# Reshaping a minibinder against a TniQ family protein

The target is a TniQ family protein from Cohnella cholangitidis, or possibly one domain of it: MKEMVTVMWPIQPIQQEKESFYSYICRISELNHCDLKANYKLLGVRYRQNNPNPIYLDERDTIRFINLTVNSRVNDWLFLERGSGNTDCFLFGQKFPRYLLSKKVKVCPLCMRDHNTFNSEWQFTHITTCIEHQCLLQDSCPSCNGLFSWSEELLHKCTVCHMQWKDICRYIEKFNKVEKLDVHKLLIYQLNKNNKLEKEQYPVEVLKLRYIDLVHVLSFFLG

The starting design is a 90-residue minibinder: GIEELKKLAKKFKESGSKEDAKDLMDEAKKLLKELKEKAEKGDEEAKKKIRQIMKILWSAVVVNYLKGRVKPNLKKFNIESNAGSLDILN

Structure prediction before any mutation:
Amino acid sequence: MKEMVTVMWPIQPIQQEKESFYSYICRISELNHCDLKANYKLLGVRYRQNNPNPIYLDERDTIRFINLTVNSRVNDWLFLERGSGNTDCFLFGQKFPRYLLSKKVKVCPLCMRDHNTFNSEWQFTHITTCIEHQCLLQDSCPSCNGLFSWSEELLHKCTVCHMQWKDICRYIEKFNKVEKLDVHKLLIYQLNKNNKLEKEQYPVEVLKLRYIDLVHVLSFFLG
Amino acid sequence: GIEELKKLAKKFKESGSKEDAKDLMDEAKKLLKELKEKAEKGDEEAKKKIRQIMKILWSAVVVNYLKGRVKPNLKKFNIESNAGSLDILN
Repeated sequence: MKEMVTVMWPIQPIQQEKESFYSYICRISELNHCDLKANYKLLGVRYRQNNPNPIYLDERDTIRFINLTVNSRVNDWLFLERGSGNTDCFLFGQKFPRYLLSKKVKVCPLCMRDHNTFNSEWQFTHITTCIEHQCLLQDSCPSCNGLFSWSEELLHKCTVCHMQWKDICRYIEKFNKVEKLDVHKLLIYQLNKNNKLEKEQYPVEVLKLRYIDLVHVLSFFLG
Repeated sequence: GIEELKKLAKKFKESGSKEDAKDLMDEAKKLLKELKEKAEKGDEEAKKKIRQIMKILWSAVVVNYLKGRVKPNLKKFNIESNAGSLDILN
């Protein structure tokens, strides 16, 4: 299996921090001129045409093969828990209820321009901001108003009107005040502890919350 | 001021009532409105007071959440549509 994957993918890019499975396998597919769906099948990962990013946690052997062949950052991939009655997903070594996942495709156009990668954090409903670029995530194209969809073209352009991300970026307004990012910084910290946070601003009981607890607390502040 | 806010936060931590929560939040909004304009002009003392106020609010709400007194309302949680500027006290 490992030797077969190496022969099929002579070009294996390094997975970037927070890069989703979809983003990574798309880059592999492009660099090696391979069919995306065929690569999912080869890895034993079920292809979901309308939402290929969450992958099932089928067997530990499947996870082991993925980790051995292409990547040491499997925790940065969003997994759905398999089994009757399971409603959870996994990301960054944590378990989350699946209802926290957004039904919309959301991207930071500046990240797409600069990094050509889809960030796993963007799949969560309450993650609405790109901290790096200090802007709103977009679920639709500002030029054509079309909703973004999961297609191989997503890494390069609007999936509706095909405008390139470098051109879409001209429509994107940045926040003028960094302080407006504070709650999002706390959210992404609780989602992924590798994110930076100025911890002195918060009491210890806030820092100890799980992501879902923080979402619940925020619903009180906003409700 | 801040001493009144601390009193209201203690009351809410002990009671968990919606009335005490409202009193706490109303006082916090009042104080923050006065301080935000000064902080935008670079007043470091105003910035410190805002941080102090936010710590008091976070602690009071989280304590009540951990005691099972705060019911999430995710359907009214409109964070996605306002996209990224989470000023929790608007």

The site is mostly helical. The target offers a hydrophobic stretch including V217, F220, F221 and L222, along with polar residues such as E205, D213 and H216. The binder meets it mainly with its third and fourth helices and the loop between them. Below, residues numbered up to 90 are the binder's, and higher numbers are the target's.

Every structure and binding outcome here is computed, and none is measured. Each variant is made from the best design so far, the incumbent, and compared with it.

## P to D at position 72 and L to E at position 74

Loop residue P72 and nearby L74, in helix 4, both rest against target H216. What is the expected affinity change when both become acidic?

A decrease, so the starting design stays. D72 touches H216 and hydrogen-bonds to it, but E74 has no lasting contact. The new bond may not repay the loss of leucine's packing or proline's rigidity.

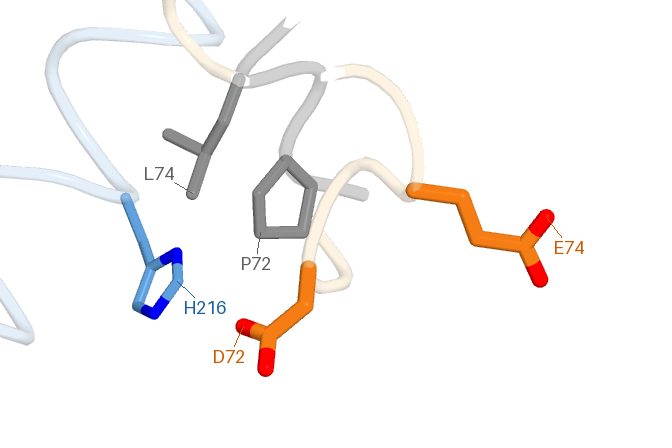
P to D at position 72 and L to E at position 74 beside target H216, with the old binder overlaid on the new pose, old side chains gray, new ones orange and target residues blue. Only one of the repeated predictions is pictured each time, with dashes for its possible hydrogen bonds; a bond that most other predictions lack is treated as absent in the text.

## F to I at position 12 and L to E at position 74

F12, in helix 1, grazes target F220, while L74 leans on H216. Following these substitutions, how does the binder compare with the incumbent?

It is predicted to bind worse and is dropped. I12 still grazes F220, and E74 leaves H216 to brush Y99, while the binder's tail gains contacts with K180, F221 and L222. Both variants carrying E74 lose, which suggests the leucine matters, though neither isolates it.

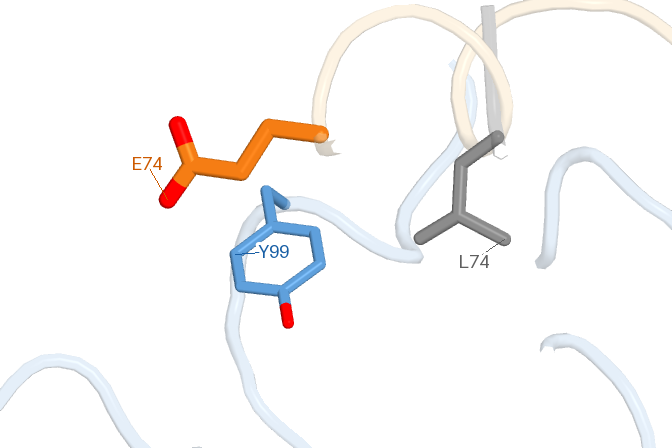
L to E at position 74 near target Y99, with the old binder overlaid on the new pose.

## F to N at position 77

F77, in helix 4, nestles among target H126, V215, L218, S219 and L222. True or false: asparagine here changes predicted binding very little?

False; modelled binding deteriorates, and F77 stays. N77 holds on to none of these neighbours, probably because a small polar amide cannot fill a largely hydrophobic pocket.

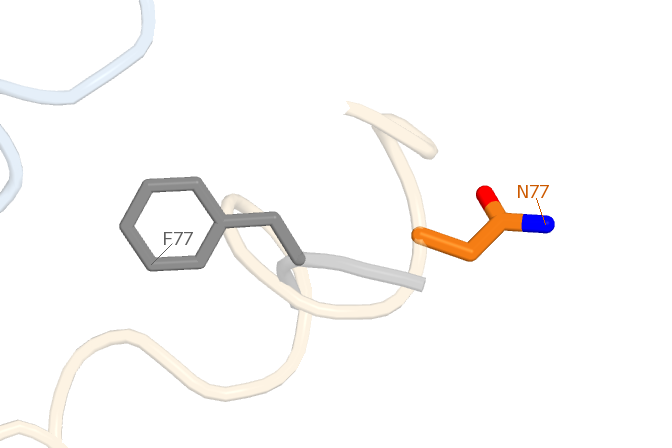
F to N at position 77, with the old binder overlaid on the new pose and no target residue close enough to draw.

## W to L at position 58 and S to N at position 85

W58, in helix 3, spreads across target L186, Y202, P203, V206, L214, V217 and F221. S85, in the tail loop, skims K180. Do these substitutions make the association less stable?

No, it is predicted to become more stable, and both substitutions enter the new incumbent. L58 touches just P203 and F221, and N85 has no steady partner. Elsewhere in helix 3, R51 gains a salt bridge to target D182, and M54 settles against D182 and V183. The smaller leucine may let the helix seat better, although the two substitutions cannot be credited separately.

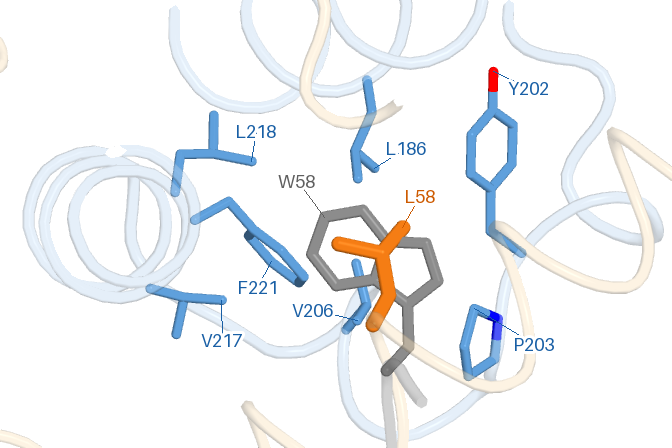
W to L at position 58 among target residues including Y202, P203, V217 and F221.

## E to R at position 40 and K to H at position 76

E40, in helix 2, forms a salt bridge with target K177. K76, in helix 4, lies against L222 and hydrogen-bonds to its backbone. How is affinity expected to change?

It falls sharply in the prediction, so the incumbent stands. Neither new side chain keeps a stable contact, the pose shifts, and R51 and M54 lose their hold on D182. Arginine may be repelled by K177, and histidine may be too short to reach the L222 backbone.

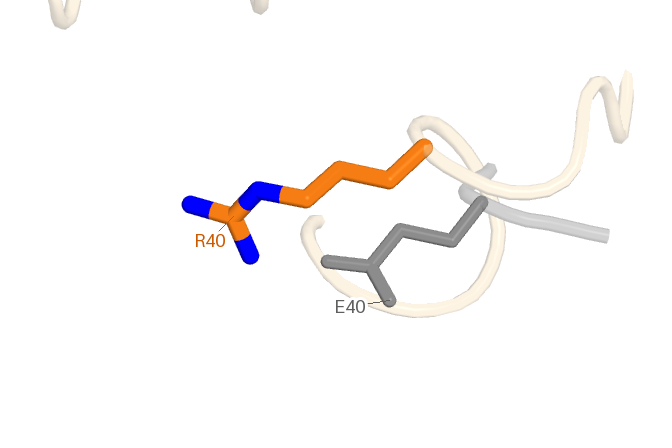
E to R at position 40, with the old binder overlaid on the new pose and no target residue within drawing range.

## R to N at position 51

R51 pairs with target D182 and lies against Q201. With asparagine in its place, how does the binder compare?

It is predicted to bind comparably, and the incumbent keeps R51. N51 hydrogen-bonds to the backbone of Q201, while the salt bridge and M54's contact with V183 disappear. One polar interaction seems able to stand in for another here.

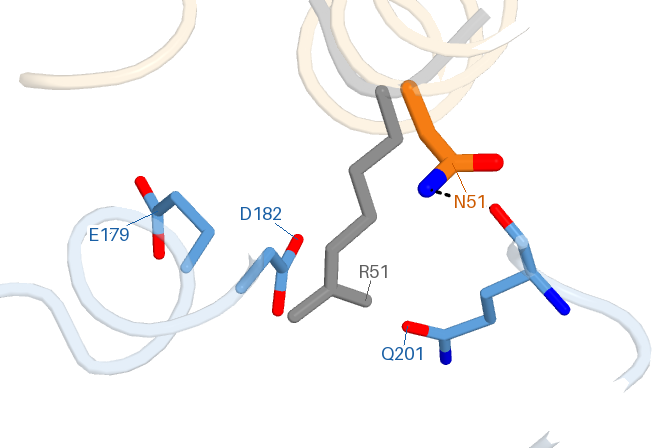
R to N at position 51 with target E179, D182 and Q201.

## V to A at position 61

V61, in helix 3, sits against target V217, F220 and F221. True or false: trimming it to alanine makes little difference to predicted binding?

False; computed binding becomes far weaker, and valine stays. A61 touches both phenylalanines but misses V217, and the hydrogen bonds from K55 to target E200 and from N73 to target S219 vanish. Underfilling this spot plausibly loosens the surrounding interface.

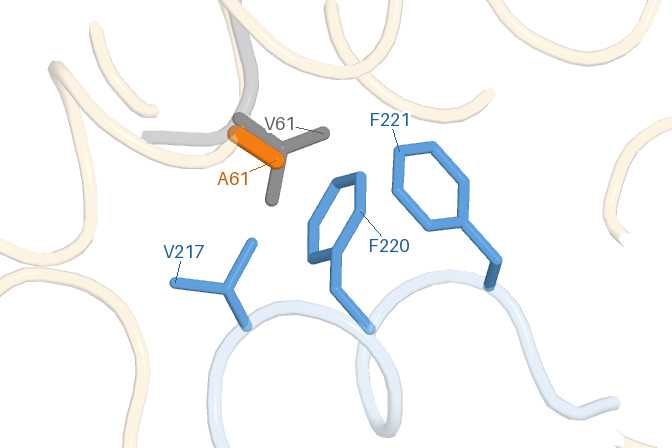
V to A at position 61 with target V217, F220 and F221.

## K to E at position 55 and I to A at position 88

K55, in helix 3, hydrogen-bonds to the backbone of target E200 and runs along Y202 and P203. I88, in the tail, touches V183 and F221. Does this pair of substitutions destabilize the complex?

Yes, the modelled association is much less stable, and neither is kept. E55 touches only Q201, A88 only L222, and L58 loses P203. Glutamate cannot donate lysine's hydrogen bond, and alanine buries less hydrophobic surface, so either could be responsible.

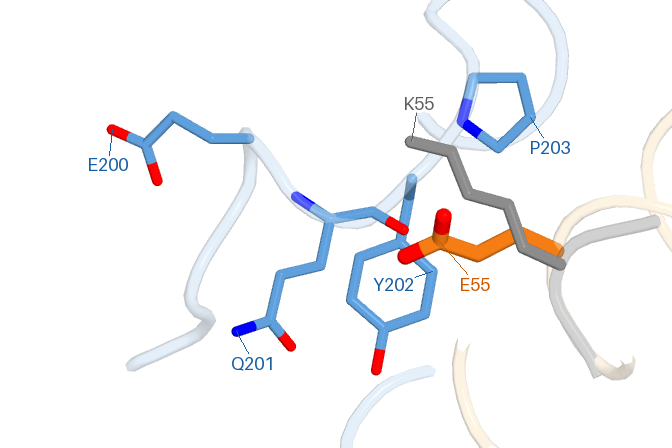
K to E at position 55 with target E200, Q201, Y202 and P203.

## Y to H at position 65 and N to H at position 73

Y65, in helix 3, hydrogen-bonds to target D213 and H216 and touches V217. Loop residue N73 bonds to S219 through its own backbone. What happens to expected affinity with histidine at both?

A large drop is predicted, leaving the incumbent in place. H65 keeps D213 and V217 but loses H216, and H73 loses the S219 bond. The shorter ring at 65 probably cannot span both polar partners, while H73 may disturb the loop.

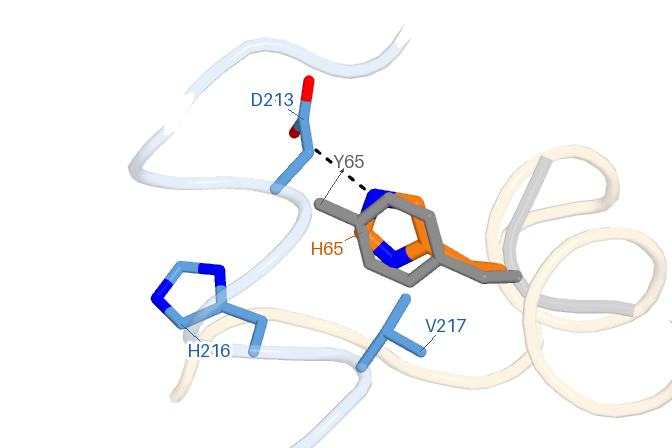
Y to H at position 65 with target D213, H216 and V217.

## D to E at position 26 and N to Q at position 82

D26, in helix 2, has no regular contact with the target, and N82, in helix 4, only brushes T125 and D139. With each lengthened by a carbon, how does the binder compare?

Predicted binding is about the same, so the incumbent remains. E26 still finds no partner, and Q82 grazes K104. These conservative changes are probably too peripheral to matter much.

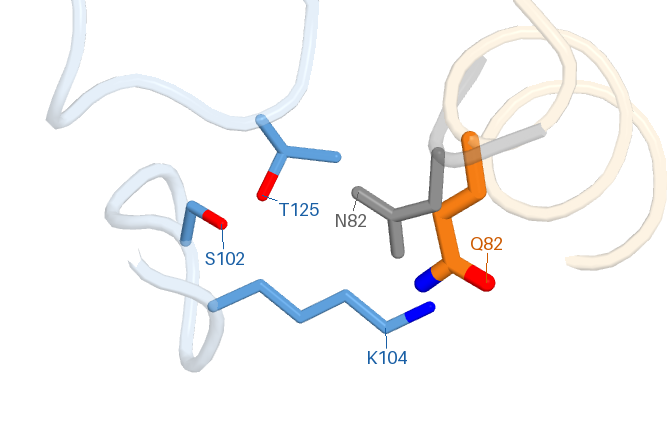
N to Q at position 82 with target S102, K104 and T125.

## V to I at position 70

V70, in the loop after helix 3, rests on target F220. True or false: isoleucine leaves predicted binding nearly unchanged?

False; modelled binding improves, and this variant becomes the incumbent. I70 touches the same F220, so the contacts alone do not explain the gain. Its extra carbon may cover the ring more fully.

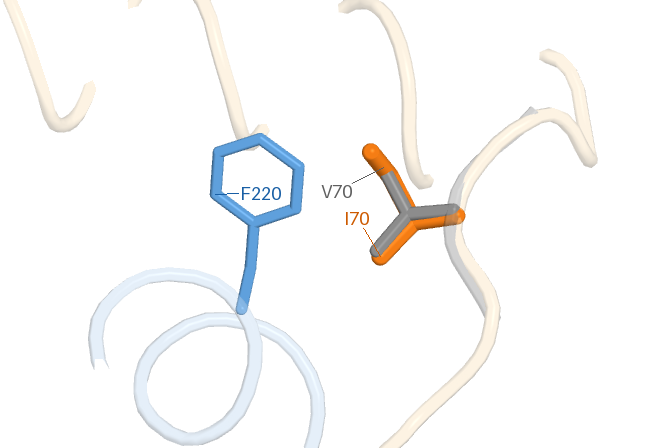
V to I at position 70 beside target F220.

## K to F at position 55 and L to Y at position 58

K55 bonds to the target's E200 backbone and lies along Y202 and P203, while L58 touches P203 and F221. Do aromatic rings at both positions weaken the association?

Yes, greatly in the prediction, and the variant is set aside. F55 touches Q201, Y202 and P203 without the hydrogen bond. Y58 meets V183, L218 and F221, while binder neighbours M54 and V62 lose some packing. Alongside the earlier variants, this suggests that the K55 bond is valuable and that large rings fit poorly at 58, though neither position is changed alone.

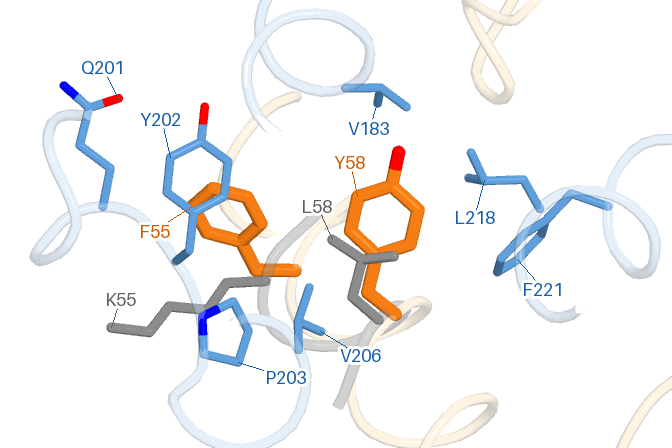
K to F at position 55 and L to Y at position 58 with target residues including V183, Y202, P203 and F221.

## V to I at position 61

In the incumbent, V61 still contacts target V217, F220 and F221. What is the expected affinity change with isoleucine?

A large decrease, so valine is retained. Like alanine, I61 keeps the phenylalanines and loses V217, and the tail's contacts rearrange. Since both smaller and larger residues fare badly, this space appears closely matched to valine.

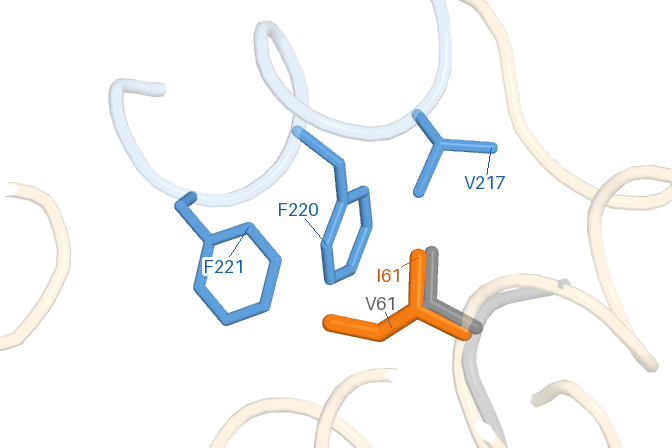
V to I at position 61 with target V217, F220 and F221.

## F to Q at position 77

F77 occupies its pocket between target H126, V215, L218, S219 and L222. How does a glutamine variant compare with the incumbent?

It is predicted to bind far worse and is discarded. Q77 makes no lasting contact, and the pose shifts, bringing K76 and I79 against target Y99. As with asparagine, an amide seems a poor replacement for the hydrophobic ring.

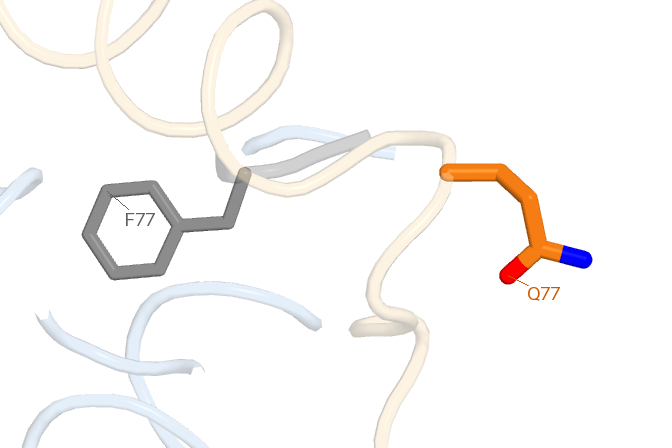
F to Q at position 77, with the old binder overlaid on the new pose and no target residue near enough to show.

## V to E at position 61

V61's target neighbours are V217, F220 and F221. True or false: glutamate here has little effect on predicted binding?

False; computed binding deteriorates severely, and the incumbent holds. E61 has no steady contact, and the binder adopts a different pose. Burying a charge among those nonpolar side chains is probably too costly.

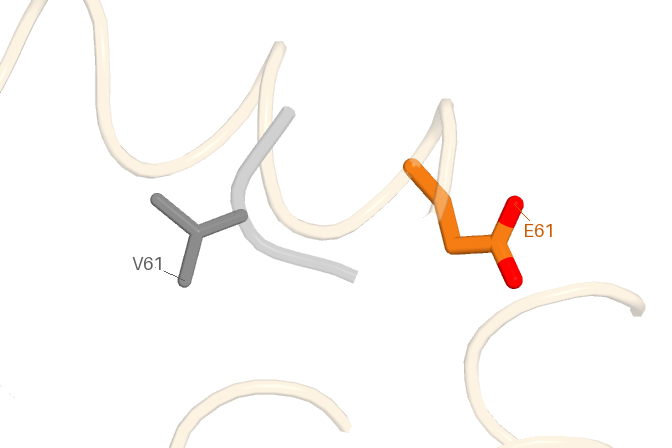
V to E at position 61, with the old binder overlaid on the new pose and no target residue close enough to draw.

## P to L at position 72 and E to T at position 80

P72 rests on target H216, and E80, in helix 4, lies against L222. Do these substitutions make the association less stable?

Yes, predicted stability falls steeply, and neither is adopted. L72 reaches F220 as well as H216, but T80 only skims K104 and D139. The hydrogen bonds from N73 to S219 and from K76 to L222 are lost. Proline may hold the loop in a useful shape, which would also fit the aspartate variant, though both carry a second substitution.

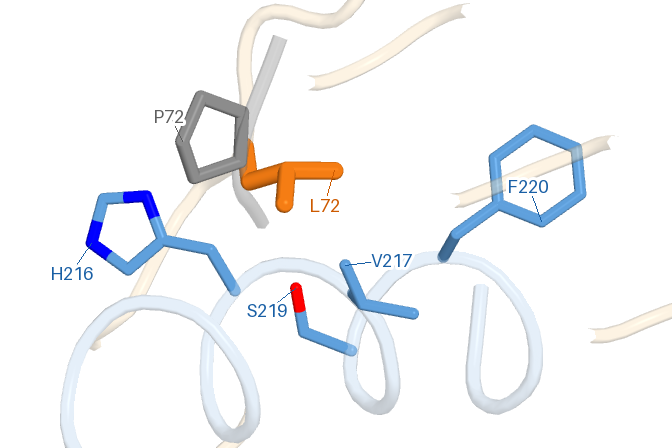
P to L at position 72 with target H216, V217, S219 and F220.

## W to L at position 58, V to I at position 70 and S to N at position 85 together

The best design overall carries these three substitutions. It is predicted to bind far better than the start, and its interface is modelled with confidence.

Its sequence is: GIEELKKLAKKFKESGSKEDAKDLMDEAKKLLKELKEKAEKGDEEAKKKIRQIMKILLSAVVVNYLKGRIKPNLKKFNIESNAGNLDILN

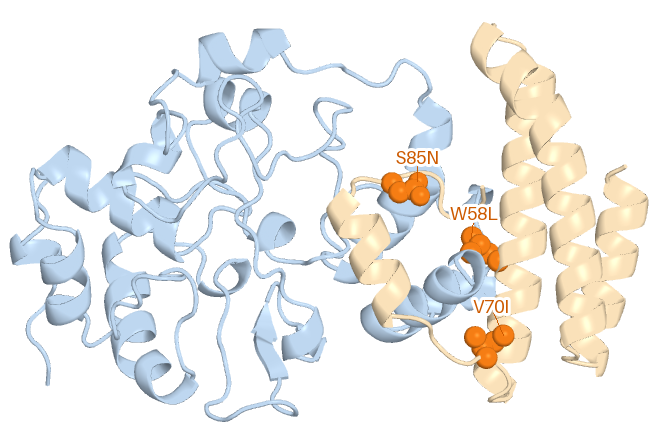
The whole final complex, with the target pale blue, the binder pale orange and side chains that differ from the start as orange spheres.

## What this target wants from a binder

The predictions favor closely fitted hydrophobic side chains along the target helix from V215 to L222. Single substitutions give the clearest evidence: valine at binder position 61, phenylalanine at 77 and isoleucine at 70. Fit matters as much as chemistry, since the same valine-to-isoleucine change improves modelled binding at 70 and greatly weakens it at 61.

Paired substitutions suggest, less firmly, leucine at 58 and 74, proline at 72 and isoleucine at 88. They also support keeping the surrounding polar links: binder E40 to target K177, K55 to the E200 backbone, Y65 to D213 and H216, the N73 backbone to S219, and K76 to the L222 backbone. Positions 26, 51 and 82 tolerate the polar replacements tried.

The predictions argue against amides at 77, against a charge or a size change at 61 and, more tentatively, against acids at 55 or 74 and bulky rings at 55 or 58.